# Reading the interface between a minibinder and a bacterial HEPN domain protein

The starting design was a helical minibinder of 76 residues, set against a bacterial HEPN domain-containing protein.

Target sequence: MALDKLDNLVRINKLKFEPPDQKEFDGMVASAKRSLQDALVEGISEEGRFSLAYGAAHAIALAALRWHGYRSDSRYLVFQCLEQTTGLDKVKWRVLDKCHHARNLAEYEGHLEVSAQLLKELIDITNELVKLVESLGPIKE

Starting binder sequence: GREEVERQAVILYDRIQIVFALRNLDLPREGIKNYIEENIDEVVRMLREDGLLEGLGINTDEQAKEVLREVVRQLN

This is the structural model for those sequences.
């Protein structure tokens, strides 16, 4: 089962158990949706658009992990678990991996190099994640 | 160079732990070392399937095995 695989990550100290909180979850989803809406605002820079969309993707992916009662300090691991937490197609998380790499490289080079196509894919996948996470329903105890 | 391979090995070991756990191969340190030594071609295939070699700039199976051998060395 998918949650058995997340428990494996707890056993090797890559994830921690932490009880979910409905107010926290609702706030994270709302924050992700606001950031994604802001990413679509006319007139912002492409770097601003990427930053907002990437932040939204991370927040919504983390919300899914928290919904299931796990905690991670790693953005990479949060994205890597998306098949287990949301059912997102395994191939699609690779887009988020590319975005993660592009963001890290920008810190060293001082300039973000993200194609218009990658940015579109990021936004599309983030929209899909919002729908998947909203479909999880109320936190189950 | 050697320094690059050593850096790649540190990162790759972290990814291997996760890839293995998600495939129900959540082995302790010595088990991971032994599995890599005994199944190096399969490990390369797993990492390539998950896109993890491309993200590190490891483009050939020979490069991947070189980094994996360094992972094994670092686990000793």
């Amino acid at each position: 089962m998918a949650l058995d695989k997340l428990d494996n990550l707890v056993r090797i100290n890559k994830l921690k158990f932490e009880p979910p909180d409905q107010k926290e979850f609702d706030g994270m989803v709302a924050s992700a949706k606001r950031s994604l809406q802001d990413a679509l605002v006319e007139g912002i820079s492409e770097e601003g658009r990427f930053s907002l969309a990437y932040g939204a993707a991370h927040a919504i992916a983390l919300a899914a992990l928290r919904w299931h009662g796990y905690r991670s300090d790693s953005r990479y691991l949060v994205f890597q678990c998306l098949e287990q937490t949301t059912g997102l197609d395994k191939v699609k998380w690779r887009v988020l991996d590319k975005c993660h790499h592009a963001r890290n490289l920008a810190e060293y080079e001082g300039h973000l190099e993200v194609s218009a196509q990658l940015l579109k894919e990021l936004i599309d996948i983030t929209n899909e994640l919002v729908k998947l996470v909203e479909s999880l329903g109320p936190i189950k105890e | 160079g050697r320094e690059e391979v050593e850096r790649q090995a540190v990162i790759l070991y972290d990814r291997i732990q996760i890839v293995f756990a998600l495939r129900n191969l959540d082995l302790p340190r010595e088990g991971i070392k032994n599995y890599i030594e005994e199944n190096i071609d399969e490990v390369v295939r797993m990492l390539r399937e998950d896109g993890l070699l491309e993200g590190l700039g490891i483009n050939t199976d020979e490069q991947a095995k070189e980094v994996l051998r360094e992972v094994v060395r670092q686990l000793n």

All structures and outcomes described here were computed, and none was checked by experiment.

The binder leaned on the target mainly through its first helix. There, Ile18 rested against target Leu9, Leu77 and Gln80, while the binder's Ala21 and Leu22 both met target Leu9 and made backbone hydrogen bonds with target Asn8 and Lys5, respectively. Binder Asp14 formed a salt bridge with target Lys14, and binder Arg15 lay against target Tyr76. In the following loop, Asn24 and Asp26 reached target Asn8, and from the binder's third helix Glu49 made a backbone hydrogen bond with target Arg94.

Each step made one or more substitutions in the template, meaning the best design up to that point, and was judged against it.

## Step 1: D26T

Binder Asp26, in the loop after the first helix, lay against target Asn8 and formed a salt bridge with target Arg11. After D26T, the binder was predicted to bind about as before, and the template was kept.

Threonine only grazed target Asn8, Arg11 and Ile12, while binder Asp50 gained a backbone hydrogen bond with target Trp93. Either the salt bridge was worth little, or the new bond offset its loss.

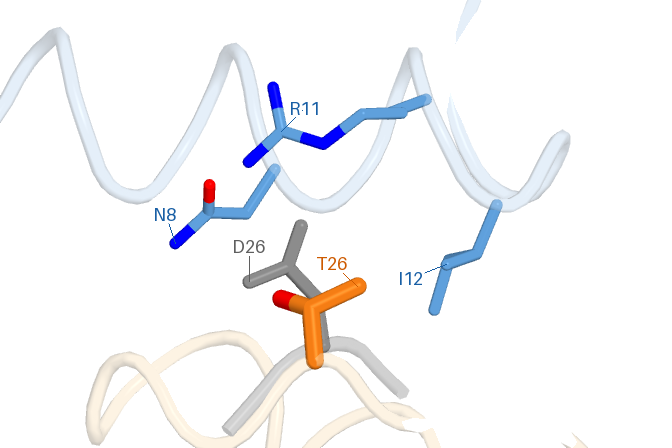
D26T beside target Asn8, Arg11 and Ile12, with the old side chain in gray, the new one in orange and target residues in blue. In every panel, a dashed line is a polar contact in that particular model; a bond that most other predictions lack is treated as absent in the text.

## Step 2: D26L

The same aspartate, with its contacts to target Asn8 and Arg11, was replaced by leucine. Predicted binding improved over the template, and D26L was carried forward.

Leucine stayed against target Asn8 without the salt bridge, and binder Ala21 lost its contact with target Leu9. Since threonine had also removed the charge, the gain may have come from leucine's longer reach, which preserved the contact with the target's asparagine.

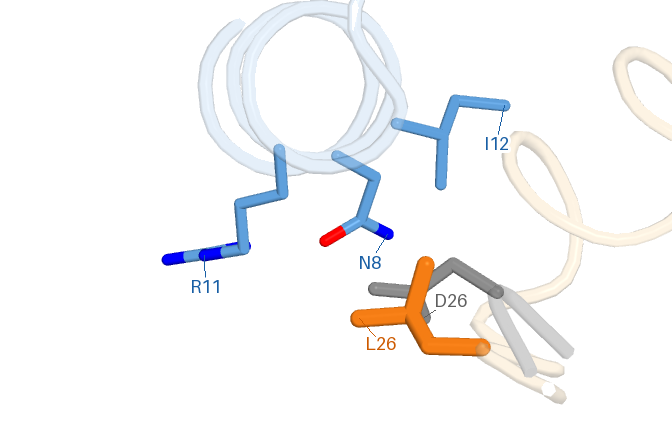
D26L with target Asn8, Arg11 and Ile12.

## Step 3: E54Q

Binder Glu54, a loop residue that only brushed target Lys98, became glutamine. Computed binding stayed roughly put, so the substitution was not adopted.

Glutamine held no lasting contact with the target. The negative charge apparently contributed little in this template.

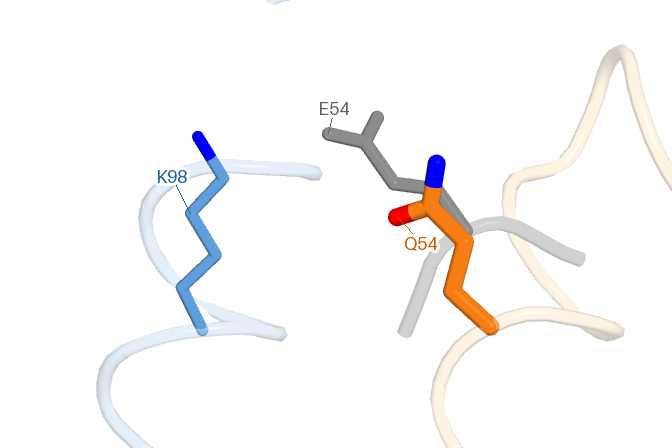
E54Q near target Lys98.

## Step 4: D14H and E54N

Histidine replaced binder Asp14, the salt-bridge partner of target Lys14, and asparagine replaced binder Glu54, at the fringe of target Lys98. The pair was predicted to be strongly affinity-reducing and was set aside.

The variant could not be placed reliably on the target, so its contacts could not be read. Loss of the salt bridge was the likelier cause, given the tolerance of E54Q, but this step did not separate the two substitutions.

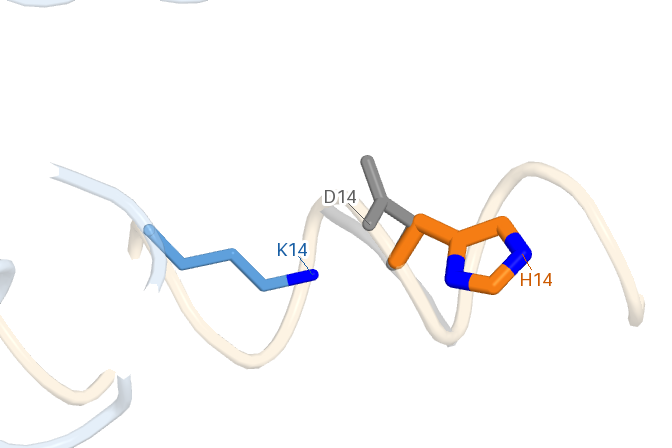
D14H near target Lys14, with the variant laid onto the earlier design's pose.

## Step 5: D14Y

Binder Asp14 was now changed alone, putting tyrosine in place of the carboxylate that paired with target Lys14. What D14Y produced was much weaker predicted binding, and the template stood.

Again no dependable binding arrangement emerged. Histidine and tyrosine both lack aspartate's negative charge and both add a bulky ring, which suggests that this site favored a small acidic side chain facing the lysine.

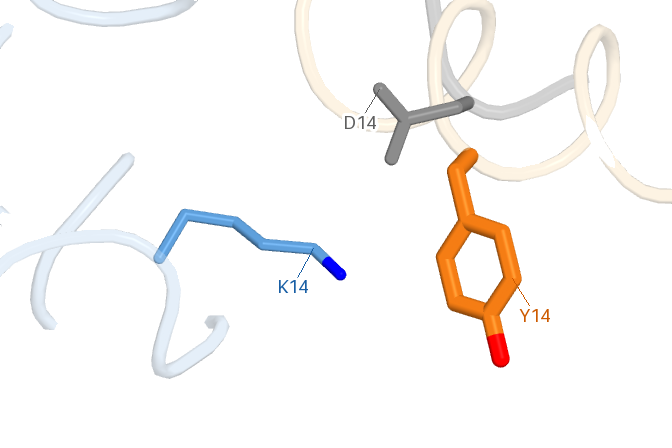
D14Y beside target Lys14.

## Step 6: R15V and L22Q

In the template, binder Arg15 lay against target Tyr76, hydrogen-bonded to it and formed a salt bridge with target Asp97. Binder Leu22 rested on target Lys5 and Leu9. With R15V and L22Q together, modelled binding deteriorated sharply, and neither was kept.

The position of the variant on the target was uncertain. The first helix had given up a charged group and a hydrophobic side chain at once, and either loss could have mattered.

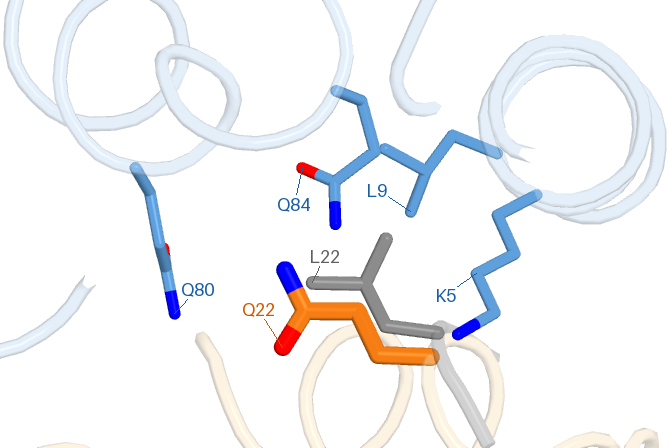
L22Q with target Lys5, Leu9, Gln80 and Gln84, the variant superimposed on the earlier design's pose.

## Step 7: L26F

Binder Leu26, which touched target Asn8, was enlarged to phenylalanine. After L26F, the binder was expected to bind more loosely, so leucine stayed.

The ring settled on target Arg11 and Ile12 instead. Binder Ile18 gained a contact with target Tyr76, and binder Ala21 regained target Leu9. These additions do not explain the decline, and they show that new contacts need not make a better design.

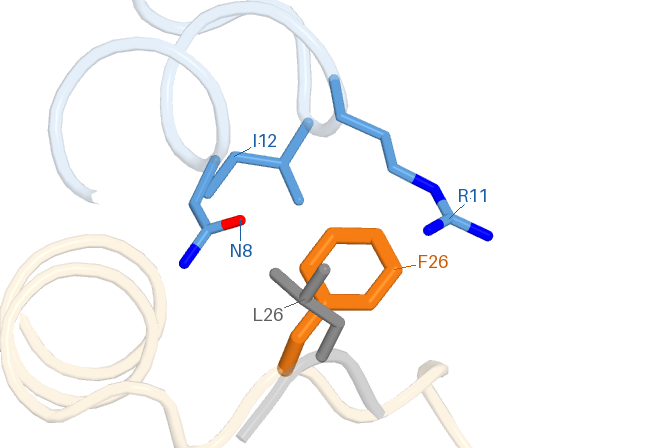
L26F among target Asn8, Arg11 and Ile12.

## Step 8: L22Q

Glutamine was next tried on its own in place of binder Leu22, the neighbor of target Lys5 and Leu9. Predicted binding went down, and the template was unchanged.

Glutamine made only glancing contact with target Lys5, Gln80 and Gln84 and no longer met target Leu9. A polar amide was probably a poor cover for that hydrophobic side chain. The decline was smaller than in step 6, implying that R15V had added to the damage there.

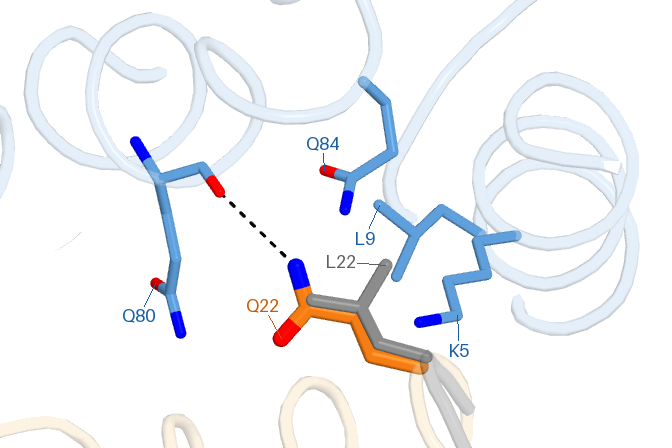
L22Q alongside target Lys5, Leu9, Gln80 and Gln84.

## Step 9: Q17W

Binder Gln17, on the first helix, lay against target Lys14 and was exchanged for tryptophan. The substitution was computed to be affinity-reducing and was dropped.

Tryptophan left that lysine and merely skimmed target Ile12, although binder Leu22 gained a backbone hydrogen bond with target Lys5. The rigid ring may have been unable to follow the lysine side chain as flexible glutamine had.

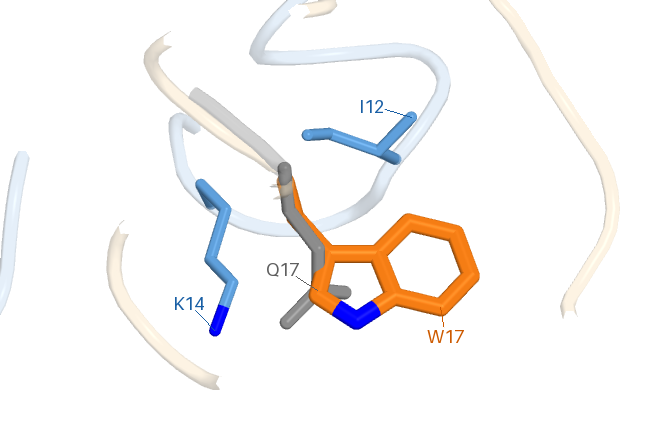
Q17W with target Ile12 and Lys14.

## Step 10: R15L and L26Q

Leucine replaced binder Arg15, which engaged target Tyr76 and Asp97, and glutamine replaced binder Leu26, which touched target Asn8. The two produced far weaker predicted binding, and neither went forward.

No trustworthy placement was found. Both variants lacking the binder's Arg15 had fared very poorly, which pointed to a role for its hydrogen bond and salt bridge. Each carried a second substitution, however, so the evidence was indirect.

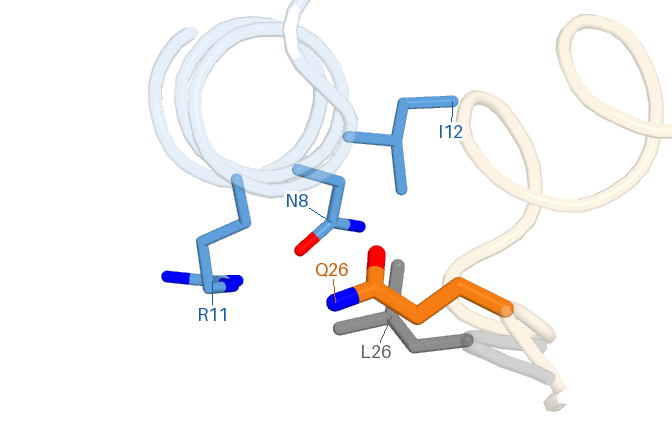
L26Q near target Asn8, Arg11 and Ile12.

## Step 11: R7K and L26P

Binder Arg7, a first-helix residue with no persistent target contact, became lysine, while binder Leu26, against target Asn8, became proline. After these substitutions, the binder was predicted to bind more tightly, and both entered the template.

Neither new side chain held on to the target. Instead, binder Ala21 gained contact with target Leu9, binder Asn24 with target Lys5, and binder Leu27 with target Asn8, while binder Arg15 ceased to lie against target Tyr76. Proline restricts the backbone and may have shaped the loop so that its neighbors fitted better, but its effect was not separated from that of R7K.

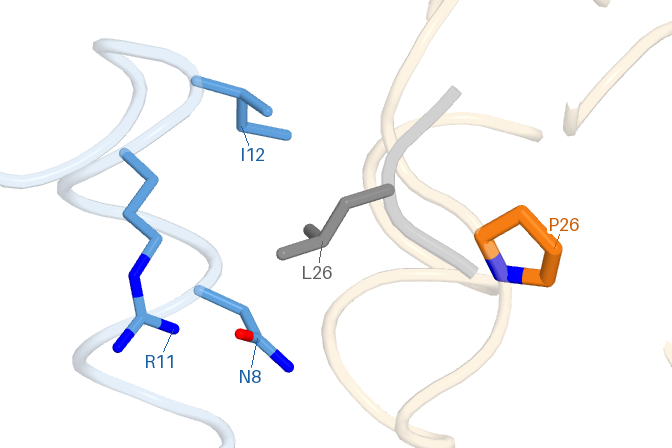
L26P beside target Asn8, Arg11 and Ile12.

## Step 12: N24L

In the binder's loop, Asn24 touched target Lys5 and hydrogen-bonded to target Asn8. With leucine in its place, computed binding deteriorated relative to the template, and asparagine was retained.

Leucine, whose side chain cannot form hydrogen bonds, only brushed target Lys5. Binder Leu27 also came away from target Asn8, Arg11 and Ile12. New contacts from the binder's Arg15, Leu22 and Pro26 to target Tyr76, Lys5 and Asn8, respectively, did not compensate. The asparagine's hydrogen bond probably helped seat the loop.

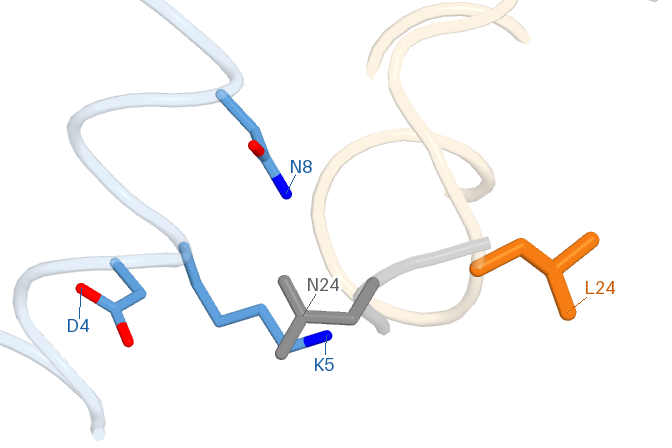
N24L with target Asp4, Lys5 and Asn8.

## Step 13: R23Q and D50E

Two binder residues near target Lys90 were changed together: Arg23, which brought a like charge close to it, and Asp50, which formed a salt bridge with it from the third helix. With R23Q and D50E, predicted binding went down, and the pair was discarded.

Glutamine had no stable target contact, and glutamate preserved the salt bridge. Elsewhere, binder Leu27 lost target Arg11, and binder Glu54 lost a salt bridge that it had by then formed with target Arg94. A shift in the binder's seating may have outweighed any relief of repulsion, though neither substitution could be blamed alone.

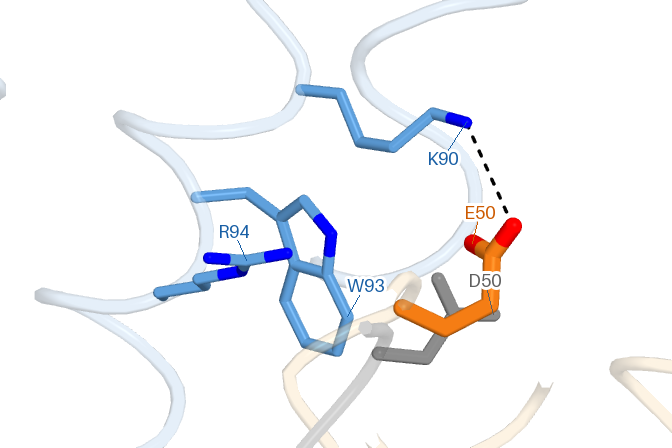
D50E near target Lys90, Trp93 and Arg94.

## Step 14: L27S

The binder's loop residue Leu27, nestled against target Asn8, Arg11 and Ile12, was shortened to serine. The prediction marked L27S as affinity-reducing, so leucine remained.

Serine scarcely reached target Ile12, and the salt bridge from binder Glu54 to target Arg94 was again lost. A small polar side chain presumably could not cover the nonpolar surface offered by the target's isoleucine and the stem of its Arg11.

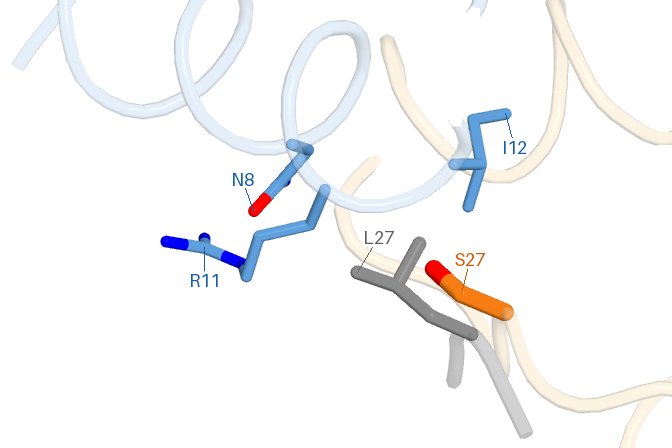
L27S among target Asn8, Arg11 and Ile12.

## Step 15: L52A

Binder Leu52, in the loop after the third helix, made only marginal contact with target Tyr76 and Gln80. What its replacement by alanine produced was much tighter predicted binding, and L52A joined the template.

Alanine had no sustained contact with the target, and no other contacts were gained or lost, so the contacts leave this large gain unexplained. One possibility is that a smaller side chain eased crowding at the edge of the interface.

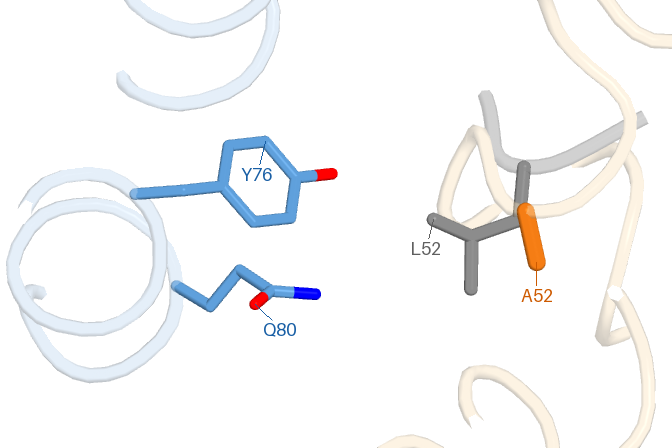
L52A near target Tyr76 and Gln80.

## Step 16: D50W

Binder Asp50, still paired with target Lys90, was replaced by tryptophan. After D50W, the binder was expected to bind more loosely, and the template was kept.

The ring lay against target Lys90 and Trp93. Binder Glu49 also gained contact with that lysine, and binder Arg23 no longer held its positive charge close by. These changes apparently did not repay the loss of the salt bridge.

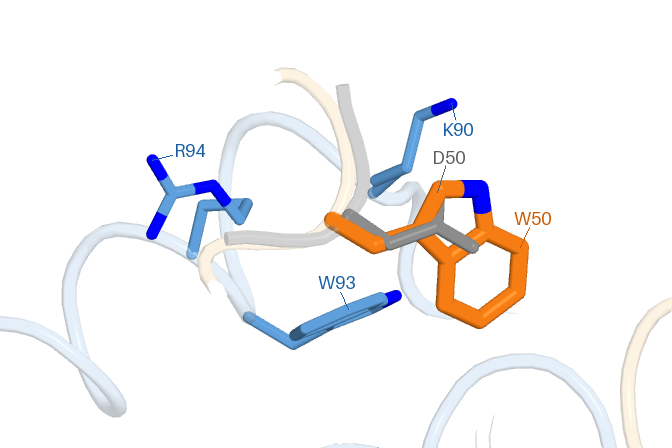
D50W with target Lys90, Trp93 and Arg94.

## Step 17: D50L

Leucine was then put in place of binder Asp50, the salt-bridge partner of target Lys90. Modelled binding deteriorated greatly relative to the template, and aspartate stayed.

Leucine only grazed target Lys90, Trp93 and Arg94, and binder Ile18 lost contact with target Lys14. Like tryptophan, leucine gave up the charge pair, but it supplied little packing in return, which may explain the larger decline.

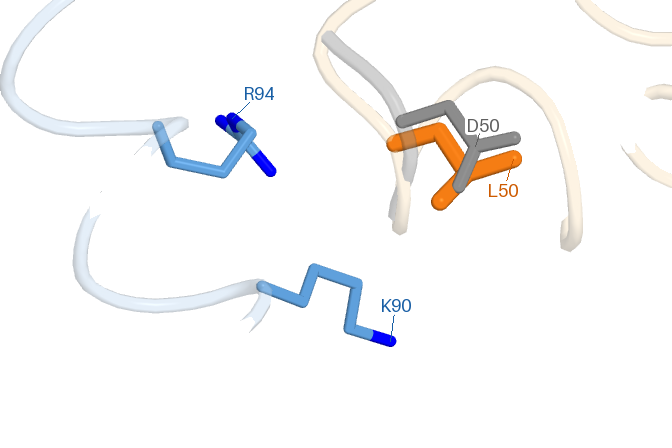
D50L beside target Lys90 and Arg94.

## The best design of the series

The template set in step 15 ranked highest, with predicted binding far better than that of the starting design. It carried R7K, D26P (by way of leucine) and L52A, and its interface was modelled with confidence.

Final binder sequence: GREEVEKQAVILYDRIQIVFALRNLPLPREGIKNYIEENIDEVVRMLREDGALEGLGINTDEQAKEVLREVVRQLN

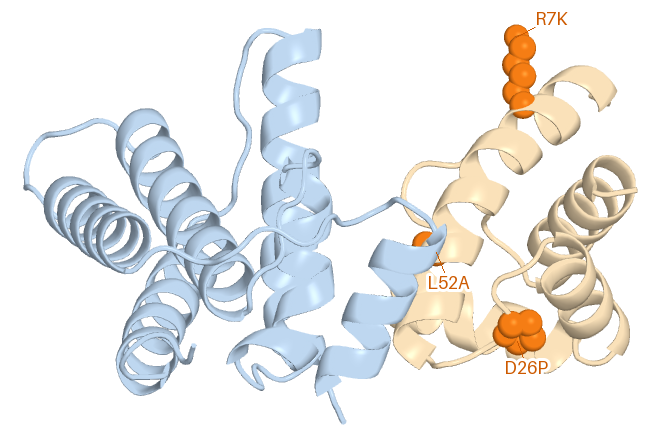
The whole final complex, with the target in pale blue, the binder in pale orange and the side chains that differ from the start as orange spheres.

## What this target wants from a binder

The predictions favored a nonpolar face on the binder's first helix, with Ile18, Ala21 and Leu22 gathered around target Leu9. Of these, only position 22 was varied, and leucine did better there than glutamine. Acidic binder side chains met the target's positive charges: Asp14 paired with target Lys14, Asp50 with target Lys90, and Glu54 with target Arg94. The evidence was strongest for the two aspartates, since binder position 54 had tolerated glutamine in an early template.

In the binder's loop, the predictions favored a hydrogen-bonding asparagine at 24, facing target Asp4 and Asn8, and a hydrophobic leucine at 27, covering target Asn8, Arg11 and Ile12. Positions with no steady target contact also mattered: alanine was preferred at binder position 52, and proline at 26 did well in company with lysine at 7.

The changes to avoid in the binder, as judged by predicted binding, were bulky rings at 14, 17 and 26, hydrophobic replacements at 24 and 50, and polar replacements at 22 and 27. Keeping binder Arg15 also appeared prudent, although it was changed only in pairs and was not among the final design's contacts.